Q: The target is the CCR4-Not complex component Not N-terminal domain-containing protein, from Mesangiospermae: MLDPFRHGSQPKTPGRREIDRVLKKVQEGVEVFDSIWNKVYFTENANQKEKFEADLKKEIEKLQRYRDQIKTWIQSSEIKDKKKLVPLMSSLSWMLARLLNEK

The starting antibody Fv, numbered sequentially along each chain, is: VH: EVQLVQSGAEVKKPGSSVKVSCKASGYTSTARRLHWVRQAPGQGLEWIGYIHTLDGNTKYAQKFQGRVTLTSDKSTSTAYMELSSLRSEDTAVYYCARADPLYPVLDVWGQGTTVTVSS VL: DIQMTQSPSSLSASVGDRVTITCRASEHIGNYLSWYQQKPGKVPKLLIYNANFLEEGVPSRFSGSGSGTDFTLTISSLQPEDVATYYCQHLGPHTATFGQGTRLEIK

The two are predicted to dock like this:
């Protein structure tokens, strides 16, 4: 038996609208990430570069959280249409891993 | 729906310059890398460079360094490629193409602009 | 600069044949490899992204595989409408490189 003091509080399978909202947030976050990453690449001033790198770290952390959420959805048997999720997860994973290798 | 519409065909003399435009419509964001690619008759695709349309930063293929200038105008959603010191070998179809920041591919292509360089 | 080498440069095959085109990168590029189809007089069309994901609307007879330096595009059963030149492409954060192309014809 599940925890009897938390009945009715179990996480619900996300609806289509929630998945679409997260996909949109990922798209927006990747655009912000790309902009900051481009600035890190072109910036030669050490103080400015350090500031952009700190901003980049914050964006990476947000994207990692979305990646982990999408991973959970891909593993769920209750989500049947994973057509958009699998390639998104793959791209996020490669994008984030590449950043670590380029340090 | 995102579309890239390029300026019309051009005929140029050797030694002159050409400026090709690429107008974007249907964008929900302007933070994109816009690439330029050319194809000489009967030849393969050749990368020229890109511009990041938000900040104007550019990167050029070494072959074109010094002869190409990429610019963009956010107010009109139009990017430009200018190629100077034209020679007959520059005769080609010139494409603009948008890179997706999440999926590193050229997902939207302009229709192409034929540039003919003849004496 | 990263170089992309396609093989073969051209090939001729019969309808129904399994067709394989290879692409080799001069250095490791992870899965940042895409495949494009270009029919005569047309703009290039994306087929495969991230090495093995099929673009929406592309027939399922097309597939991609590989990672690192060696990549393959496969057409499981060649159709007449697949006559085209095929290009692999690496798109890095600050560079792009096309293979030289593979011209595919029907016997």
């Amino acid at each position: 038996m599940l925890d009897p003091f938390r009945h009715g509080s179990q996480p619900k399978t996300p609806g289509r609208r929630e998945i679409d909202r997260v996909l949109k947030k990922v798209q927006e976050g990747v655009e912000v990430f790309d902009s900051i990453w481009n600035k890190v690449y072109f910036t030669e001033n050490a103080n400015q570069k350090e500031k952009f790198e700190a901003d980049l770290k914050k964006e990476i952390e947000k994207l990692q959280r979305y990646r982990d959420q999408i991973k959970t959805w891909i593993q769920s048997s209750e989500i049947k249409d994973k057509k958009k999720l699998v390639p998104l997860m793959s791209s996020l994973s490669w994008m984030l891993a590449r950043l670590l290798n380029e340090k | 729906e995102v579309q890239l519409v390029q300026s019309g065909a051009e005929v140029k003399k050797p030694g002159s310059s050409v400026k090709v435009s690429c107008k974007a419509s249907g964008y929900t964001s302007t933070a994109r890398r816009l690439h330029w690619v050319r194809q000489a008759p009967g030849q393969g695709l050749e990368w020229i460079g890109y511009i990041h349309t938000l900040d104007g930063n550019t990167k050029y293929a070494q072959k074109f360094q010094g002869r190409v200038t990429l610019t963009s105008d956010k107010s009109t959603s139009t990017a430009y490629m200018e190629l100077s010191s034209l020679r007959s070998e520059d005769t080609a179809v010139y494409y603009c193409a948008r890179a997706d920041p999440l999926y590193p591919v050229l997902d939207v292509w302009g229709q192409g602009t034929t540039v003919t360089v003849s004496s | 600069d990263i170089q992309m080498t396609q093989s073969p440069s051209s090939l001729s095959a019969s309808v129904g044949d399994r067709v394989t085109i290879t692409c080799r990168a001069s250095e490791h590029i992870g899965n940042y490899l895409s495949w494009y189809q270009q029919k005569p007089g047309k703009v290039p069309k994306l087929l495969i992204y991230n090495a093995n994901f099929l673009e929406e609307g592309v027939p399922s007879r097309f597939s991609g595989s590989g990672s690192g330096t060696d990549f393959t595009l496969t057409i499981s059963s060649l159709q007449p409408e697949d006559v085209a030149t095929y290009y692999c492409q690496h798109l890095g954060p600050h560079t792009a490189t096309f293979g030289q192309g593979t011209r595919l014809e029907i016997k």

A: Every structure and binding outcome here is a computer prediction, with nothing measured.

Q: Heavy L54 in CDR-H2 grazes target S35, and light H94 in CDR-L3 rests on target Y41. Would heavy L54A with light H94F alter binding?

A: Yes, predicted binding is stronger, and this becomes the incumbent. Heavy A54 still grazes S35, while light F94 lies against both W37 and Y41. A less polar ring plausibly suits that aromatic pair, though this step cannot separate the changes.

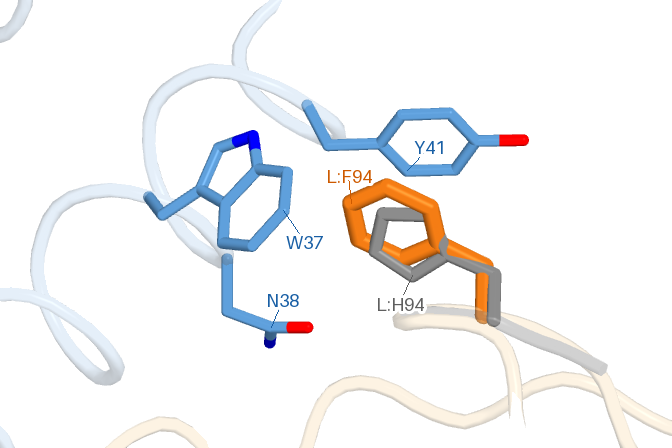
Light H94F near target W37, N38 and Y41, with the old side chain gray, the new one orange and target residues blue. Here and below, any dashes link polar atoms that lie close in one sampled model; the text counts only contacts that most of the models share.

Q: Heavy R32 in CDR-H1 forms a salt bridge with target E31. Is heavy R32L a good idea or a bad one?

A: Bad; predicted binding drops sharply, and no reliable pose emerges. Leucine cannot pair with a carboxylate, so the bridge is probably a key anchor.

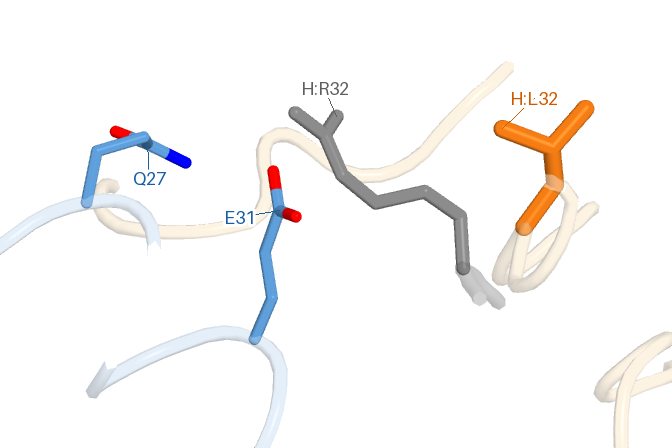
Heavy R32L overlaid on the incumbent's pose, with target Q27 and E31.

Q: Heavy T30 in CDR-H1 has no lasting target contact, and heavy N57 in CDR-H2 leans on target F42. Is binding gained or reduced with heavy T30I and N57G?

A: Reduced, in the prediction. Heavy I30 makes no lasting contact either, G57 only skims target N38 and F42, and heavy R33 loses its hold on N38. Removing the side chain against F42 may be the cost, though T30I could contribute.

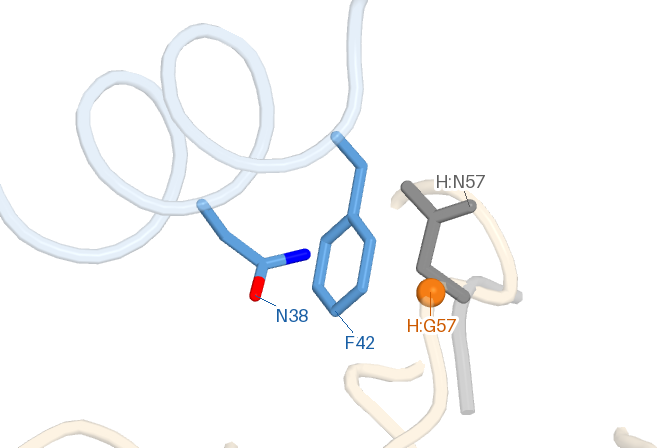
Heavy N57G beside target N38 and F42.

Q: Heavy Y50 in CDR-H2 hydrogen-bonds to target N38. With heavy Y50N, would the binder hold on more firmly?

A: No, it is predicted to hold far less firmly, with no dependable pose. Asparagine can hydrogen-bond, but probably lacks the reach and bulk to replace tyrosine here.

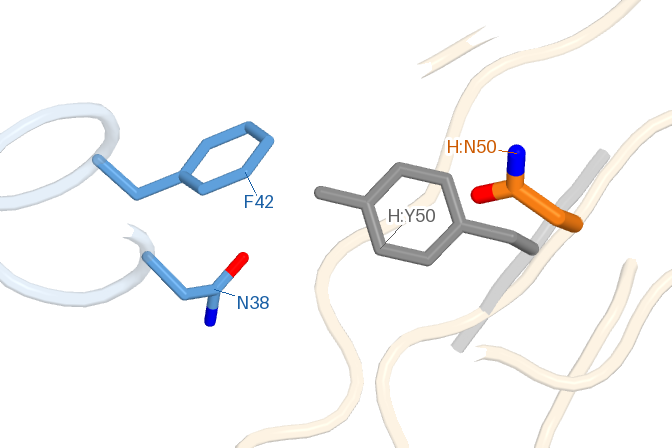
Heavy Y50N beside target N38 and F42.

Q: Light F53 in CDR-L2 covers target P87 and S90, and light F94 meets W37 and Y41. Would light F53S with F94W make any difference?

A: Essentially none is predicted, so the incumbent stays. Light S53 leaves the target, while W94 keeps both aromatic partners and adds N38, which heavy R33 releases. A gain may offset a loss, or both changes may matter little.

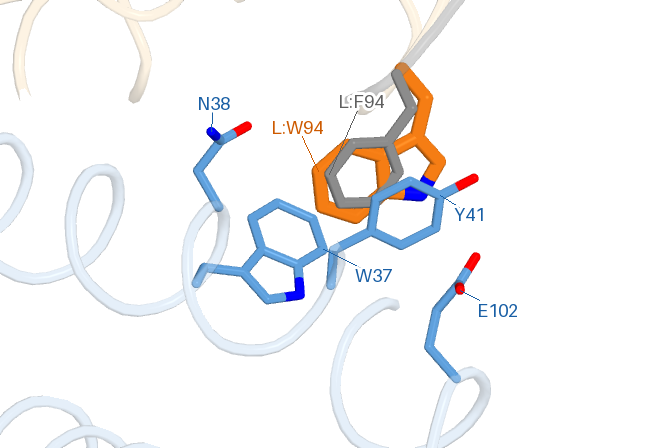
Light F94W among target W37, N38, Y41 and E102.

Q: Heavy L102 in CDR-H3 nestles among target V30, L88, S91 and L92, its backbone hydrogen-bonded to S91. Light N31 in CDR-L1 touches target W94. Are heavy L102E and light N31D a good idea?

A: No, computed affinity falls steeply, and the pose becomes uncertain. Burying a charge in that largely hydrophobic helical patch is the likeliest problem, but light N31D may share the blame.

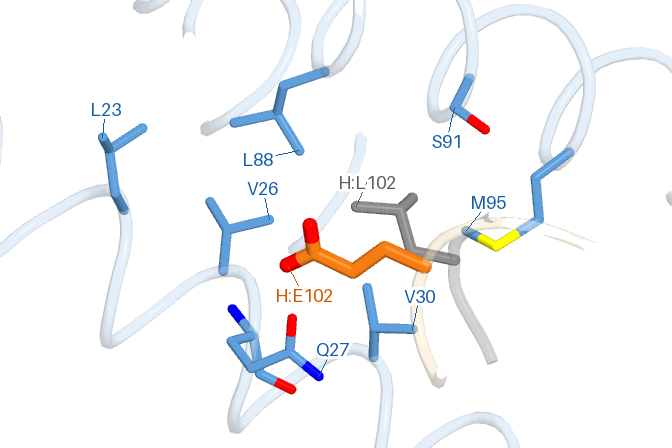
Heavy L102E overlaid on the incumbent's pose, with target L23, V26, Q27, V30, L88, S91 and M95.

Q: Heavy R33 in CDR-H1 salt-bridges target D34 and hydrogen-bonds to N38, while light framework residue Y49 sits on target P87. Do heavy R33K and light Y49V gain or lose binding?

A: They lose predicted binding. Heavy K33 keeps the bridge but misses N38, light V49 falls short of P87, and heavy Y103 loses its hydrogen bond to the target L88 backbone. Arginine's broad tip and tyrosine's ring could each matter.

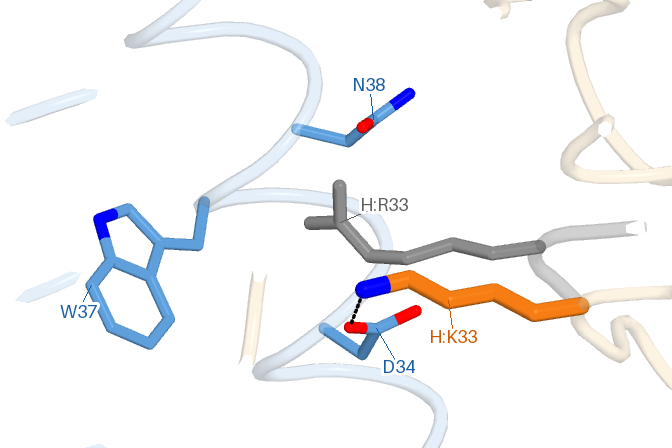
Heavy R33K near target D34, W37 and N38.

Q: Heavy H52 in CDR-H2 hydrogen-bonds to target D34 and fits against S35 and N38. Would heavy H52N give a firmer hold?

A: No, the modelled hold is much weaker, with no convincing pose. Polarity alone seems insufficient; the ring probably fills space along the helix while aiming the hydrogen bond.

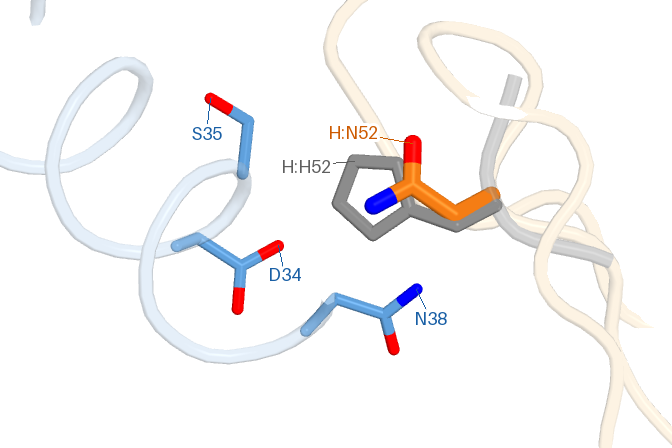
Heavy H52N overlaid on the incumbent's pose, with target D34, S35 and N38.

Q: Light F94 contacts target W37 and Y41. Would reverting it with light F94H leave binding any different?

A: Yes, weaker in the model. Histidine keeps Y41 but loses W37. This isolates one of the first step's changes and suggests that a hydrophobic ring spanning both aromatics helps, as tryptophan also may.

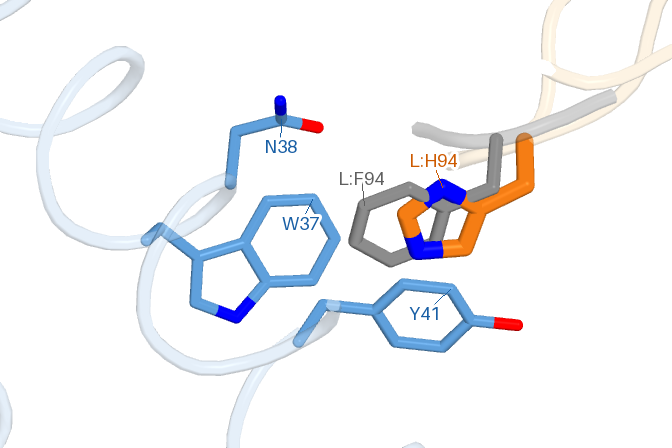
Light F94H beside target W37, N38 and Y41.

Q: Heavy D100 in CDR-H3 makes no persistent target contact. Heavy D100N: good idea or bad?

A: Good; predicted affinity rises, making this the incumbent. Heavy N100 hydrogen-bonds to target Q27, and heavy L102 shifts its packing from S91 toward V26 and Q27. The amide can donate a hydrogen bond, and shedding a negative charge may also suit a helix bearing E31 and D34.

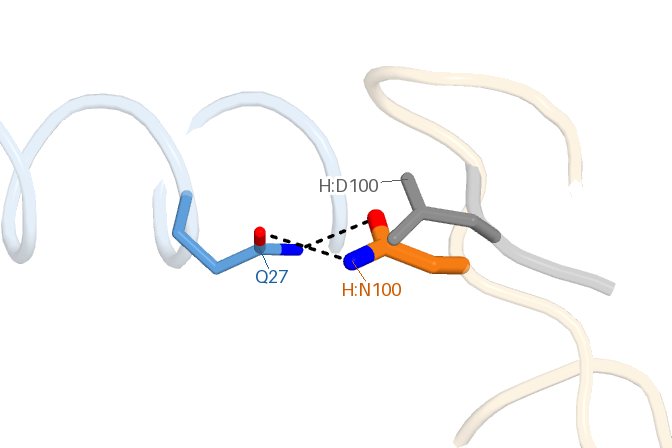
Heavy D100N beside target Q27.

Q: Heavy T58 in CDR-H2 brushes target F42, and light P93 in CDR-L3 presses on W37. Is binding gained or reduced by heavy T58M with light P93V?

A: Greatly reduced, by prediction. Heavy M58 has no stable contact, light V93 still meets W37, and the bond from heavy N100 to Q27 disappears. These contacts hardly explain so large a drop; losing proline may reshape the loop.

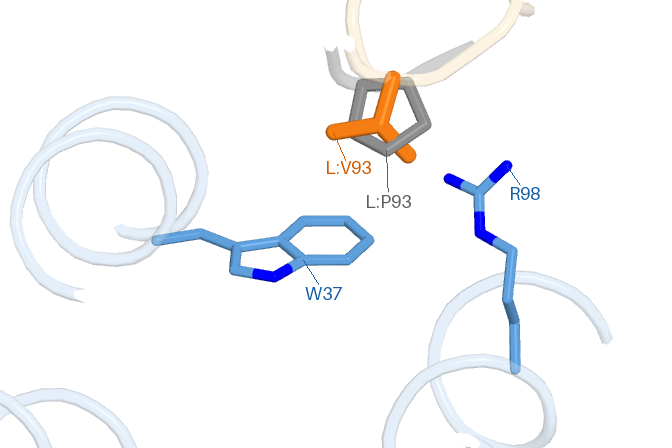
Light P93V near target W37 and R98.

Q: Heavy T58 brushes F42, and light N31 now hydrogen-bonds to target S90 besides touching target W94. Would heavy T58P with light N31H tighten the grip?

A: Yes, the predicted grip is firmer, and both enter the incumbent. Heavy P58 still brushes F42, and light H31 keeps W94 without the S90 bond. Heavy K59 picks up target Y41 and light Y32 bonds to the W94 backbone, though heavy R33 loses N38. Proline may steady its loop, or histidine may suit the tryptophan; neither is isolated.

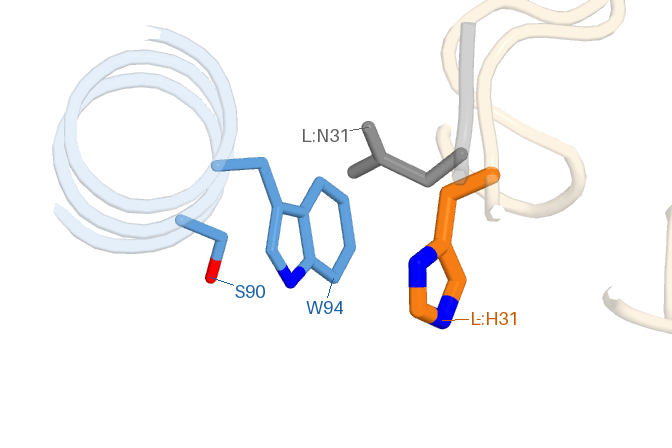
Light N31H beside target S90 and W94.

Q: Heavy P104 and V105 in CDR-H3 have no sustained target contact. Would heavy P104K with V105N affect binding?

A: Yes, computed binding strengthens, and both are carried forward. Neither new residue engages the target, but heavy P101 gains E31, and heavy L102 gains packing against Q27 and a backbone bond to S91. Light Y32 and N50 give up some contacts. The benefit is probably indirect, through the loop's shape.

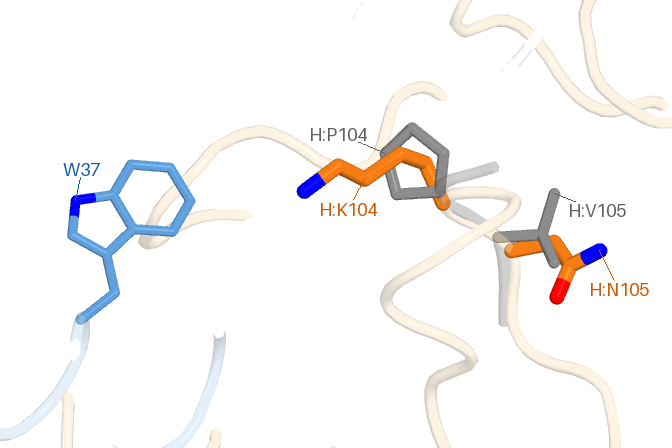
Heavy P104K and V105N, with target W37.

Q: Heavy A31 in CDR-H1 lies against target E31, and light H31 against target W94. Are heavy A31K and light H31L a good idea or a bad one?

A: Neither, really. Predicted binding holds steady, and the incumbent remains. Both keep their partners, and the lysine forms no salt bridge with E31, so these positions appear fairly tolerant.

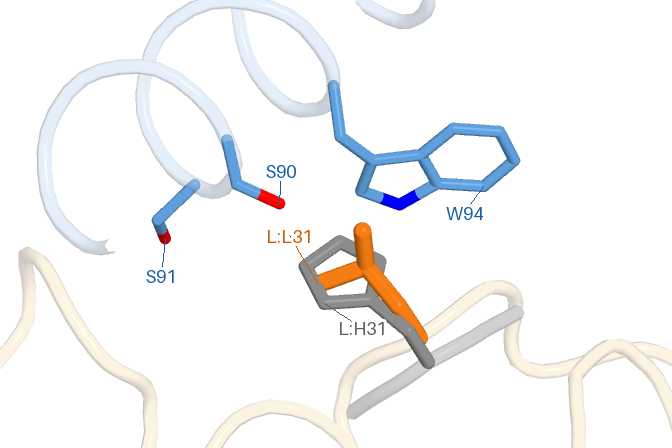
Light H31L near target S90, S91 and W94.

Q: Heavy Y50 hydrogen-bonds to N38, and light F53 spans target V86, P87 and S90. Is binding gained or reduced with heavy Y50F and light F53R?

A: The prediction is reduced binding, so both are dropped. Heavy F50 only grazes N38. Light R53 keeps P87 and hydrogen-bonds to S90 but loses V86. Taken with Y50N, this suggests that both tyrosine's ring and its hydroxyl count, although F53R confounds the comparison.

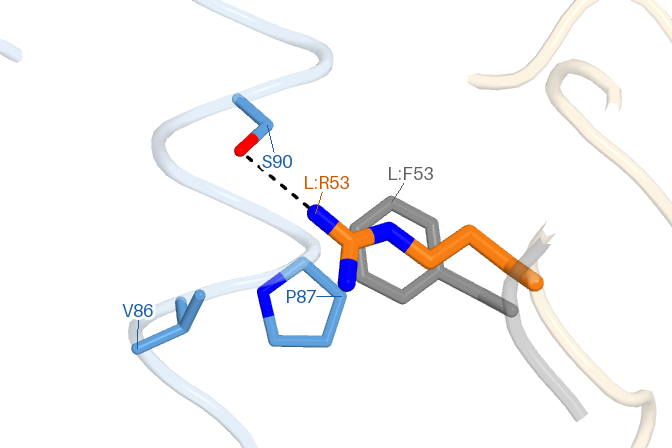
Light F53R beside target V86, P87 and S90.

Q: Which design comes out best overall?

A: The one carrying heavy L54A, T58P, D100N, P104K and V105N with light N31H and H94F, predicted to bind far better than the start: VH: EVQLVQSGAEVKKPGSSVKVSCKASGYTSTARRLHWVRQAPGQGLEWIGYIHTADGNPKYAQKFQGRVTLTSDKSTSTAYMELSSLRSEDTAVYYCARANPLYKNLDVWGQGTTVTVSS VL: DIQMTQSPSSLSASVGDRVTITCRASEHIGHYLSWYQQKPGKVPKLLIYNANFLEEGVPSRFSGSGSGTDFTLTISSLQPEDVATYYCQHLGPFTATFGQGTRLEIK

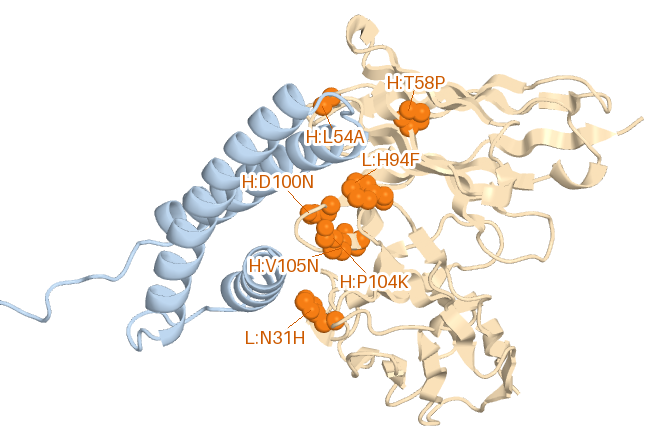
The final complex, with the target pale blue, the binder pale orange and side chains differing from the start as orange spheres.

Q: What does this target want from a binder?

A: Along the target's polar helical face, the predictions favor arginines at heavy 32 and 33 for E31 and D34, histidine at heavy 52 for D34, tyrosine at heavy 50 for N38, and a neutral amide at heavy 100 for Q27. They also favor a hydrophobic aromatic at light 94 across W37 and Y41.

With less certainty, since these were changed in pairs, they favor leucine at heavy 102 against V30 and L88, tyrosine at light 49 over P87, and keeping heavy N57 and light P93. Residues off the interface, such as heavy 104 and 105, can matter too.

The predictions argue against removing the charge at heavy 32, replacing the rings at heavy 50 or 52 with a short amide and, probably, placing an acid in the hydrophobic patch.